The target is a RidA/YER057c/UK114 family protein from Pseudomonadota.

Target sequence: MTGTLRKIGGSARFSAIAVHNGQVHLAGQVSQLKDGDIEAQSRDVFAKVDALLTEAGSSREDLISVQIWLADMADYAGMNAVWDEWVSGVTPPTRVCVEARMAQPHYRVEVLAIAAAR

Starting nanobody (VHH) sequence, numbered sequentially along the chain: QVQLVESGGGLVQPGGSLRLSCAASRSLSDFYYMGWYRQAPGKERESVASHIGGRFTAYADSVKGRFTISRDNAKNTVYLQMNSLKPEDTAVYYCTTLDLLSQEESWGQGTQVTVSS

Modelled complex:
């Protein structure tokens, strides 16, 4: 009955996935497209979230909360164009989107997702 | 760590074609991302073509319509077909992968492509 904490993947610095008490927590995701525009990076990041959710036995429909950081709020409309497409087939999660300076200058977007475990 | 070995680079005249290969030391199904970057002298490394999540392909605007990424899962090999090559395509081309779960990025040693008369 007590939820077992499972931590899966990642590196010495962080886990990629943590599962506890029916919740899936993903590490923050950034794009592998170092020179991509905001739409390309957003598609990449959301696809990474999908892949990690699937690995954890969850799905886009099971998202509870999503936090989005943008390097520049001028990219808000471009990110939202991709977001709107990405959630169009589900009931969307709670969301926040704010501006932040990120760990590398080429990151335009970073996404942190929490979902229900199945 | 996966080993990635690129081949197929060389010297080619403008308008010519080359096919790059990237042989991986394990199954391509292990990777979320497989792609090609390039770096010209004095320039930053830039994405050229990629497979993402096994479902999407992406190309840099400068190569769309000229370059095609593909793969052969049986041979654990990713290809970059480069047509209508221009002097601006001169660069070292690197194969790169991301293992989804370890989040480990891997790079090959690079293969030189030179487009010159």
């Amino acid at each position: 009955m007590t939820g077992t904490l499972r931590k899966i993947g990642g590196s010495a610095r962080f886990s990629a996935i943590a599962v506890h008490n029916g919740q899936v927590h993903l590490a923050g995701q950034v794009s592998q497209l170092k020179d991509g525009d905001i739409e390309a990076q957003s598609r990449d990041v959301f696809a990474k979230v999908d892949a990690l959710l699937t690995e954890a036995g969850s799905s886009r429909e099971d998202l509870i909360s999503v936090q989005i950081w943008l390097a520049d709020m001028a990219d808000y409309a471009g990110m939202n164009a991709v977001w709107d497409e990405w959630v169009s087939g589900v009931t969307p999660p709670t969301r926040v989107c704010v501006e932040a300076r990120m760990a590398q200058p080429h990151y335009r977007v970073e996404v942190l997702a929490i979902a229900a475990a199945r | 760590q996966v080993q990635l070995v690129e081949s197929g680079g060389g010297l080619v005249q403008p308008g010519g074609s080359l096919r790059l290969s990237c042989a991986a030391s394990r199954s391509l199904s292990d990777f979320y991302y497989m792609g090609w970057y390039r770096q010209a002298p004095g320039k930053e490394r830039e994405s050229v073509a990629s497979h993402i999540g096994g479902r999407f392909t992406a190309y840099a605007d400068s190569v769309k319509g000229r370059f095609t990424i593909s793969r052969d899962n049986a041979k654990n090999t990713v290809y970059l077909q480069m047509n209508s090559l221009k002097p601006e395509d001169t660069a070292v081309y690197y194969c790169t992968t991301l293992d989804l779960l370890s989040q480990e990025e891997s790079w090959g040693q690079g293969t030189q492509v030179t487009v010159s008369s």

All structures and binding effects described here are computed and would need to be confirmed by experiment.

## Mutant 1

With L28I and L100F, the nanobody is predicted to bind more weakly than the starting design, which remains the parent. In the parent, CDR3 residue Leu100 rests against Ala51 and Leu52 on a target helix, whereas CDR1 residue Leu28 has no persistent target contact. The mutant cannot be placed reliably on the target, so its contacts offer no explanation, and neither substitution can be blamed alone.

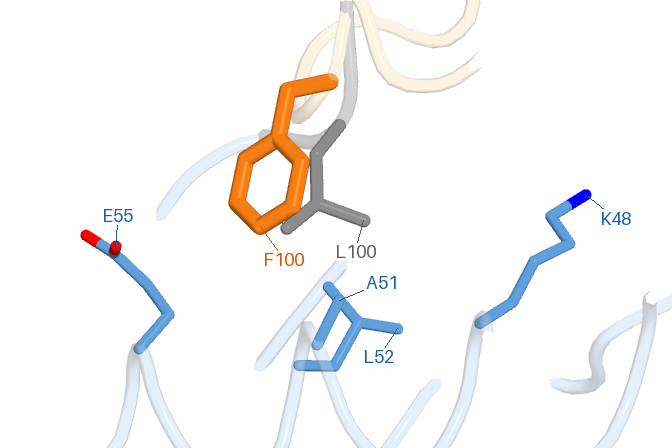
L100F beside target Lys48, Ala51, Leu52 and Glu55, with the old side chain gray, the new one orange and target residues blue. Each close-up shows one of several predicted models, with close polar atoms joined by dashes; only those that persist from model to model count as bonds in the text.

## Mutant 2

The combination of Y32A, S50D, I52T and L101F is disfavored by the calculation. The parent's Tyr32, in CDR1, hydrogen-bonds to the target helix at Asp44 and Lys48, and its Leu101 contacts target Ile8 and Glu55. In CDR2, Ile52 lies against target Leu33, which Ser50 only grazes. Removing the tyrosine ring or surrounding that leucine with more polar groups could be costly, but the mutant's binding mode is too uncertain to tell.

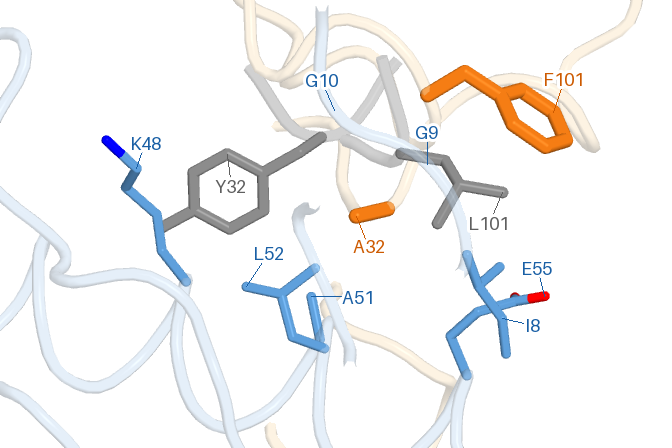
L101F and Y32A, with target Ile8, Gly10, Lys48 and Glu55.

## Mutant 3

Predicted binding is essentially unchanged by L101P and S102G, and the parent is kept. The nanobody nevertheless adopts a different pose. Proline lacks an amide hydrogen and restricts the loop, which may explain why Leu101's backbone hydrogen bond with target Gly10 disappears. Pro101 instead meets target Phe14, while the Gly102 backbone hydrogen-bonds to target Gln104 and Tyr107.

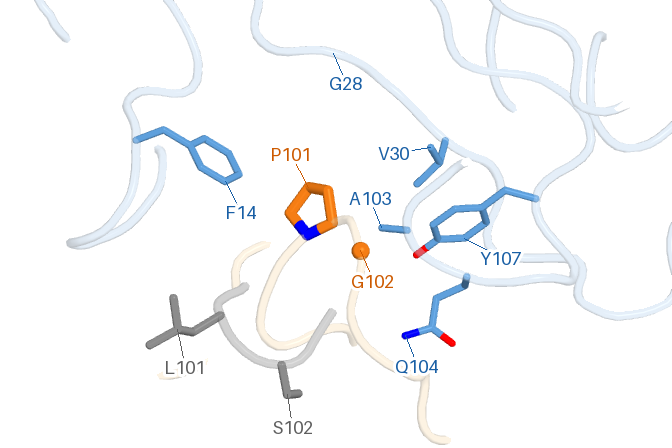
L101P and S102G near target Phe14, Gln104 and Tyr107, with the parent superposed on the new pose.

## Mutant 4

Y32W with L100I comes out about level with the parent in the prediction and is not retained. Trp32 loses the tyrosine's hydrogen bonds to the helix backbone but still bonds to target Asp44, and its larger ring reaches target Ala51. Ile100 contacts target Lys48 and Leu52 rather than Ala51 and Leu52, and binder Glu104 now touches target Ser11. These gains and losses plausibly cancel.

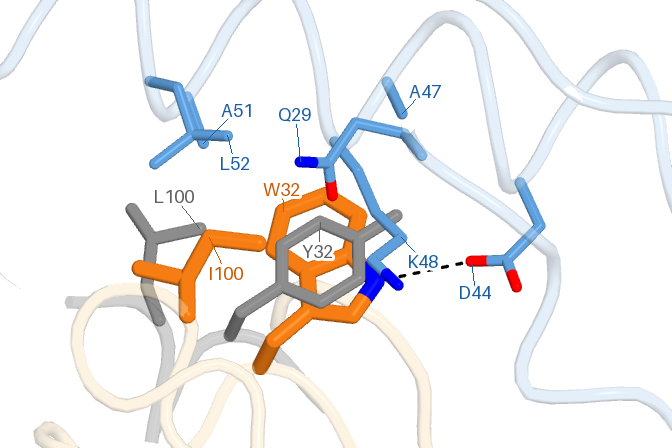
Y32W and L100I, with target Asp44, Ala47, Lys48, Ala51 and Leu52.

## Mutant 5

S102T and E105R together reduce predicted binding. The parent's Ser102 only brushes target Gly10, but its Glu105 forms a salt bridge with target Lys34. Arginine would put a positive charge next to that lysine, a plausible cause of the loss. This remains an inference, since the substitutions come as a pair and yield no dependable model of the complex.

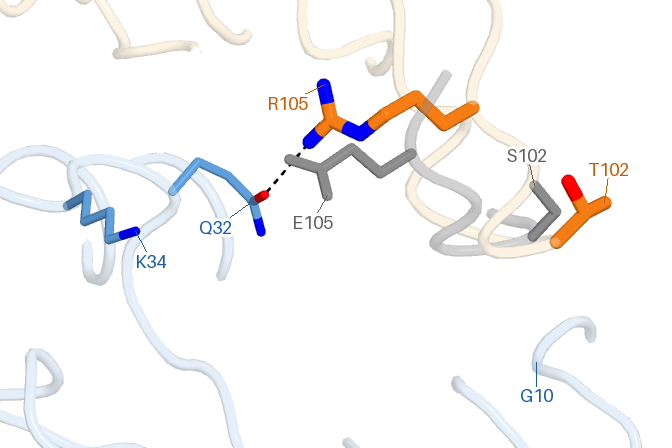
E105R and S102T, with target Gly10, Gln32 and Lys34.

## Mutant 6

The calculation neither favors nor disfavors S50L, L98T, L101I and S102H as a set, so the parent stands. In a shifted pose, Thr98 hydrogen-bonds to target Gln32 where leucine simply packs. Ile101 preserves the backbone bond with target Gly10 but loses target Ile8, and Leu50 and His102 make only marginal contact. Binder Tyr33 and Leu100 gain contact with target Lys48, while losses include the salt bridge from Glu105 to target Lys34. That bridge therefore appears dispensable, at least in this pose.

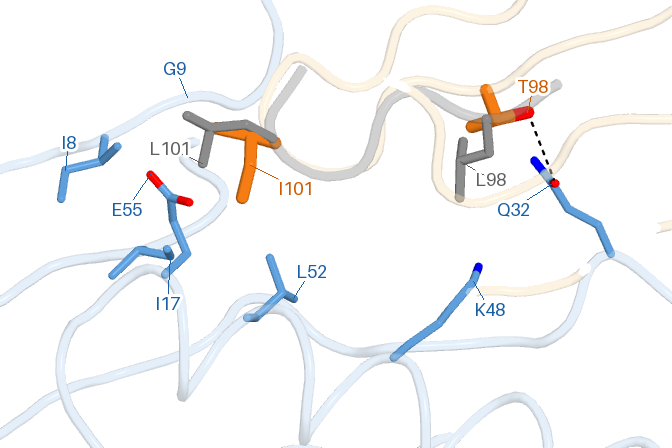
L101I and L98T, with target Ile8, Gln32, Lys48 and Glu55.

## Mutant 7

A mutant carrying Y33W and L100F comes out behind in the prediction. Both substitutions enlarge side chains already at the interface: Tyr33 against target Gln32, and Leu100 against target Ala51 and Leu52. The combined bulk may be hard to accommodate in this parent, although there is no trustworthy pose in which to look for crowding.

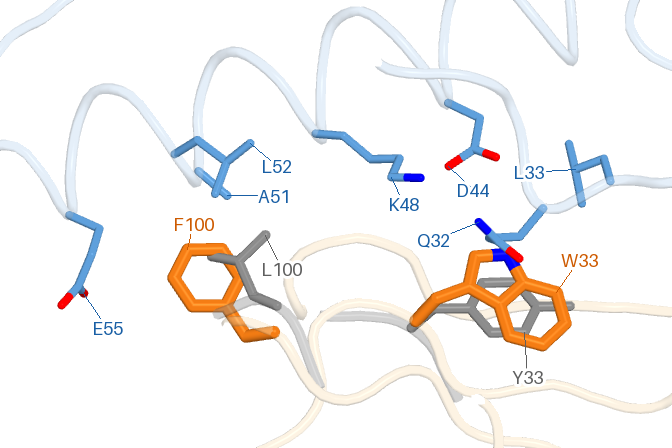
L100F and Y33W, with target Gln32, Leu33, Lys48, Ala51 and Leu52.

## Mutant 8

Introducing S102Y and Q103L gives a nanobody that is predicted to bind more weakly. In the parent's CDR3, Gln103 lies against target Phe14 and Ala16 and hydrogen-bonds to target Gln29. Leucine cannot form that side-chain bond, and tyrosine at binder position 102 adds bulk near target Gly10. The mutant's placement is unresolved, but mutant 6 loses the same bond without an overall penalty, so that loss may not be the whole explanation.

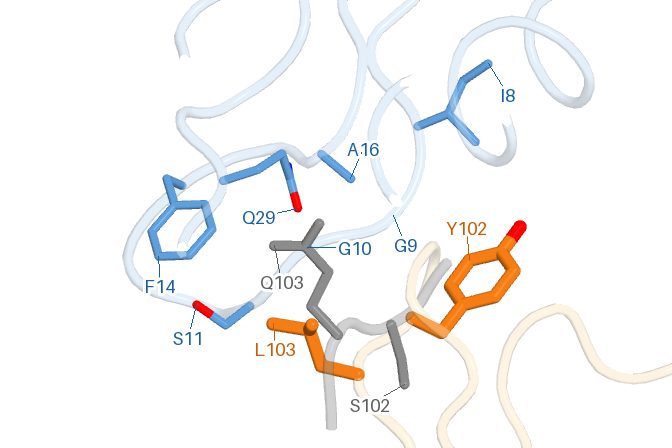
Q103L and S102Y, with target Gly10, Phe14, Ala16 and Gln29.

## Mutant 9

Predicted binding is reduced by Y33L, L98P, L101Y and E105P. All four replace interface residues: Tyr33 and Leu98 touch target Gln32, Leu101 bonds with the backbone of target Gly10, and Glu105 pairs with target Lys34. Two prolines could also distort CDR3. No convincing bound arrangement emerges to distinguish these effects.

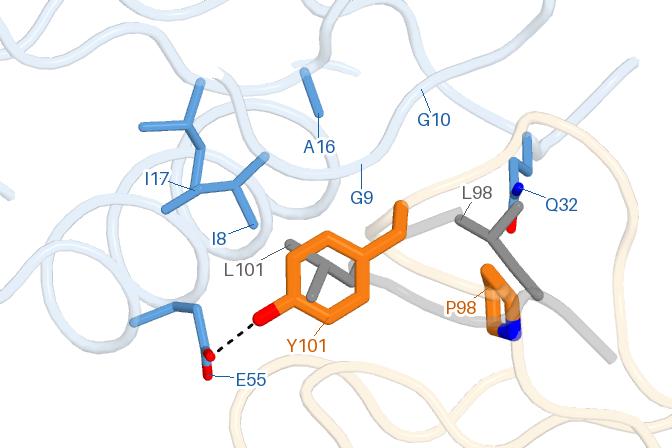
L101Y and L98P, with target Ile8, Gly10, Gln32 and Glu55.

## Mutant 10

Pairing S50D with L100F is disfavored by the calculation, leaving the starting design as the parent. Binder Ser50 sits at the edge of target Leu33, where a carboxylate might lose water without finding a polar partner. The substitution at Leu100 simultaneously alters a contact with the target helix. With the mutant's position on the target uncertain, the cause stays open.

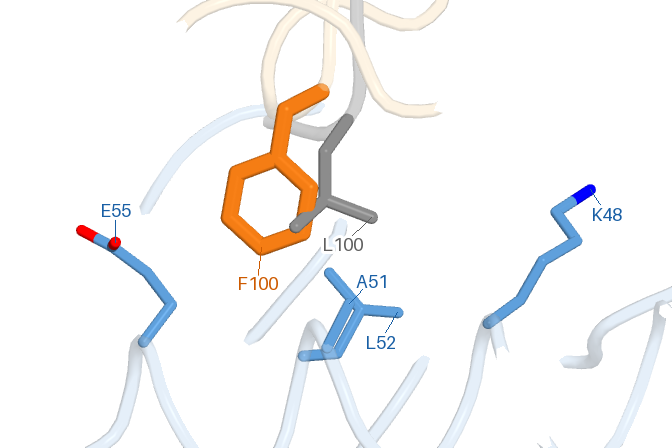
L100F, with target Lys48, Ala51, Leu52 and Glu55.

## Mutant 11

I52S and L98F improve predicted binding, and this mutant becomes the parent. Phe98 keeps the leucine's contact with target Gln32 and extends to target Lys48, which binder Leu100 now also touches. An aromatic face is well suited to lying along the methylene groups of glutamine and lysine. Ser52, meanwhile, gives up the isoleucine's contact with target Leu33. The added CDR3 packing may outweigh that loss, or a smaller residue at position 52 may itself help.

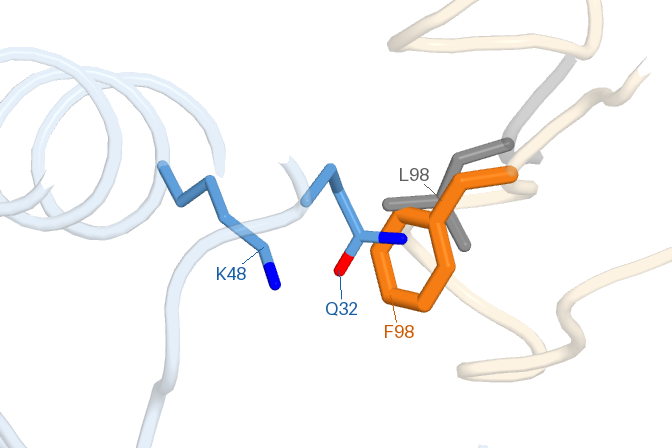
L98F, with target Gln32 and Lys48.

## Mutant 12

With D30S, Y33S, S50A and L100F added, the nanobody is predicted to bind much more tightly, and all four are carried forward. Phe100 covers the same target residues as the leucine (Lys48, Ala51 and Leu52), and Ser33 still meets target Gln32. Ala50 brings a methyl group against target Leu33, while Ser30 makes no lasting contact.

The pose also shifts, setting binder Phe31 against target Ala51, Leu52 and Glu55. In exchange, Tyr32 loses its hydrogen bond to target Asp44 and its packing against target Lys48, and framework Ser47 loses a backbone bond to target Asp35. L100F also occurs in the disfavored mutants 1, 7 and 10, so its value may depend on its surroundings. Smaller residues at binder positions 33 and 52 could let the nanobody settle with both Phe31 and Phe100 on the helix.

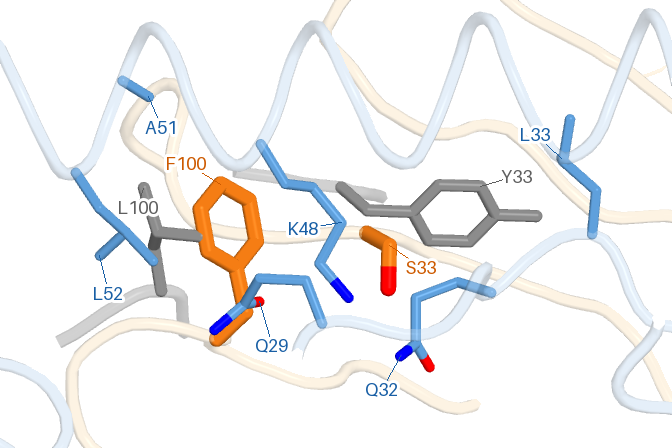
L100F and Y33S, with target Gln32, Leu33, Lys48, Ala51 and Leu52.

## Mutant 13

The set F31K, S52K, A58S and Y59Q comes out far behind the new parent in the prediction. Lys31 puts a charge in place of the ring that covers target Ala51 and Leu52. Lys52 replaces a compact serine that, in this parent, touches target Leu33 and hydrogen-bonds to target Asp44. Ser58 adds polarity where alanine meets target Leu33 and Asp35, whereas the parent's Tyr59 is peripheral. Lost nonpolar packing and crowding are reasonable explanations, though the mutant has no reliable pose to confirm them.

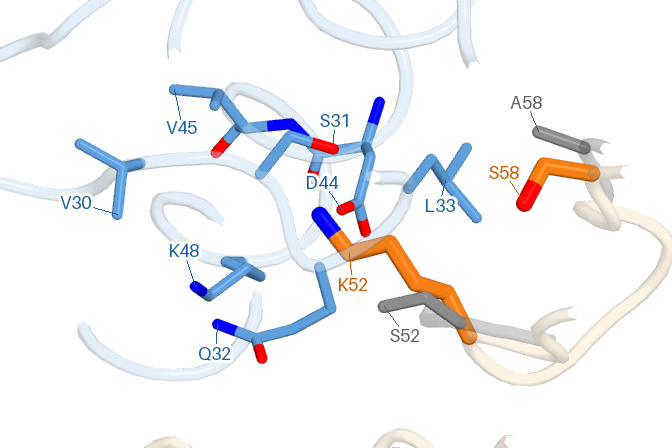
S52K and A58S near target Gln32, Leu33 and Asp44, with the mutant superposed on the parent's pose.

## Mutant 14

The calculation strongly disfavors S52T, F98Q, L101E and S102Y together. The parent's Leu101 nestles against target Gly9, Leu52 and Glu55 and shares a backbone hydrogen bond with target Gly10. Glutamate probably suits this partly nonpolar, partly acidic site poorly. The mutant docks differently, with Glu101 forming a salt bridge to target Arg13 and the Tyr102 backbone bonding to target Gln104. Gln98 still touches target Gln32, but Thr52 makes only glancing contacts. The new polar interactions apparently do not make up for the arrangement they replace.

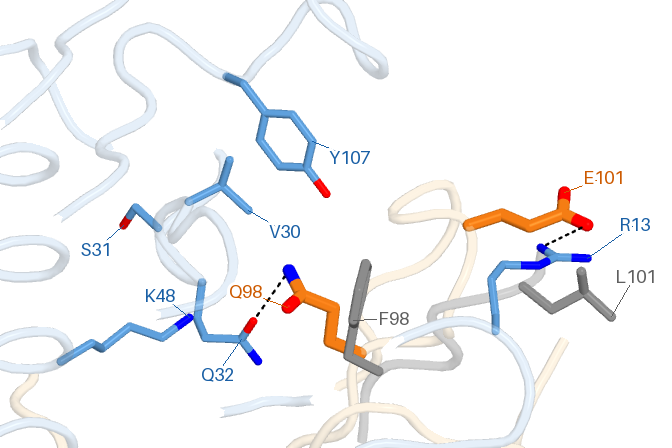
L101E and F98Q near target Arg13, Gln32 and Lys48, with the parent superposed on the new pose.

## Mutant 15

A50S and S52I, which restore two starting residues, greatly reduce predicted binding. Ser50 loses the alanine's contact with target Leu33, and Ile52 presses against target Gln32 and Leu33 but lacks the serine's hydrogen bond to target Asp44. As the pose shifts, binder Tyr32 regains its bond to that aspartate, while Phe31 leaves target Ala51, Leu52 and Glu55. This suggests that Ala50 and Ser52, as a pair, help by allowing Phe31 to reach the helix.

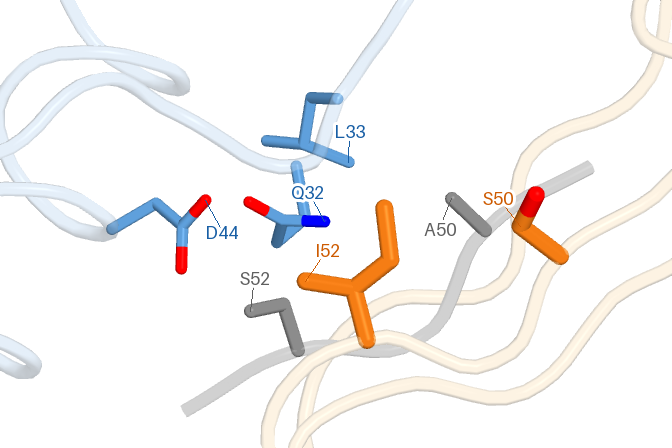
S52I and A50S, with target Gln32, Leu33 and Asp44.

## Mutant 16

R55G with D99N comes out ahead in the prediction, and both substitutions are kept. Neither position 55 in CDR2 nor position 99 in CDR3 consistently touches the target, before or after. Binder Ser52 loses its contacts with target Leu33 and Asp44, and binder Ala60 loses a backbone hydrogen bond to target Asp35. The contacts therefore do not explain the gain, which might arise indirectly through loop conformation.

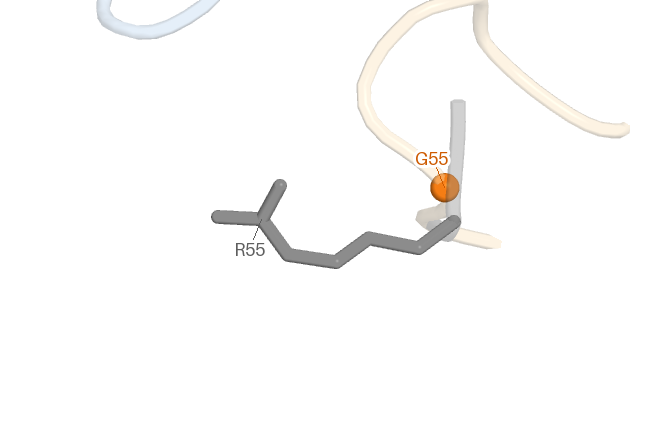
R55G, with no target residue close enough to be drawn.

## Final design and target preferences

Mutant 16 is the best design overall. It carries D30S, Y33S, S50A, I52S, R55G, L98F, D99N and L100F, has a confidently modelled interface, and is predicted to bind far more tightly than the starting nanobody.

Final sequence: QVQLVESGGGLVQPGGSLRLSCAASRSLSSFYSMGWYRQAPGKERESVAAHSGGGFTAYADSVKGRFTISRDNAKNTVYLQMNSLKPEDTAVYYCTTFNFLSQEESWGQGTQVTVSS

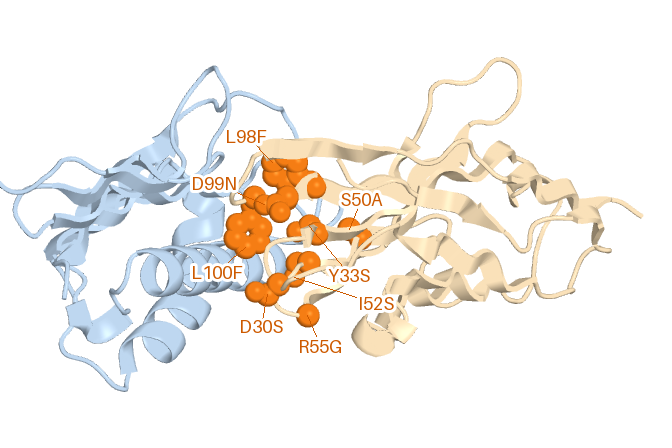
The final complex, with the target pale blue, the binder pale orange and side chains that differ from the start as orange spheres.

The predictions favor broad nonpolar coverage of the target helix from Lys48 to Glu55, supplied by binder Phe31, Phe100 and Leu101. Leu101 also bonds through its backbone to target Gly10, and binder Gln103 lies along target Gly10, Ser11 and Phe14.

Along the target loop from Gln32 to Asp35, the favored arrangement combines one aromatic ring with small side chains. Binder Phe98 and Ser33 meet target Gln32, binder Ala50 and Ala58 meet target Leu33, and framework Ser47 hydrogen-bonds to target Asp35. A small residue at binder position 52 appears to suit this pose even without a lasting contact. Binder Phe56 extends the interface to target Arg43 and Asp44.

The predictions disfavor combinations that place charges at binder positions 31, 50, 52 or 101, reverse the charge at 105, put prolines at 98 and 105, or restore Ser50 and Ile52 together. Because every mutant carries several substitutions, these preferences apply most securely to the combinations, and a residue found in a disfavored mutant can still belong to a favored one.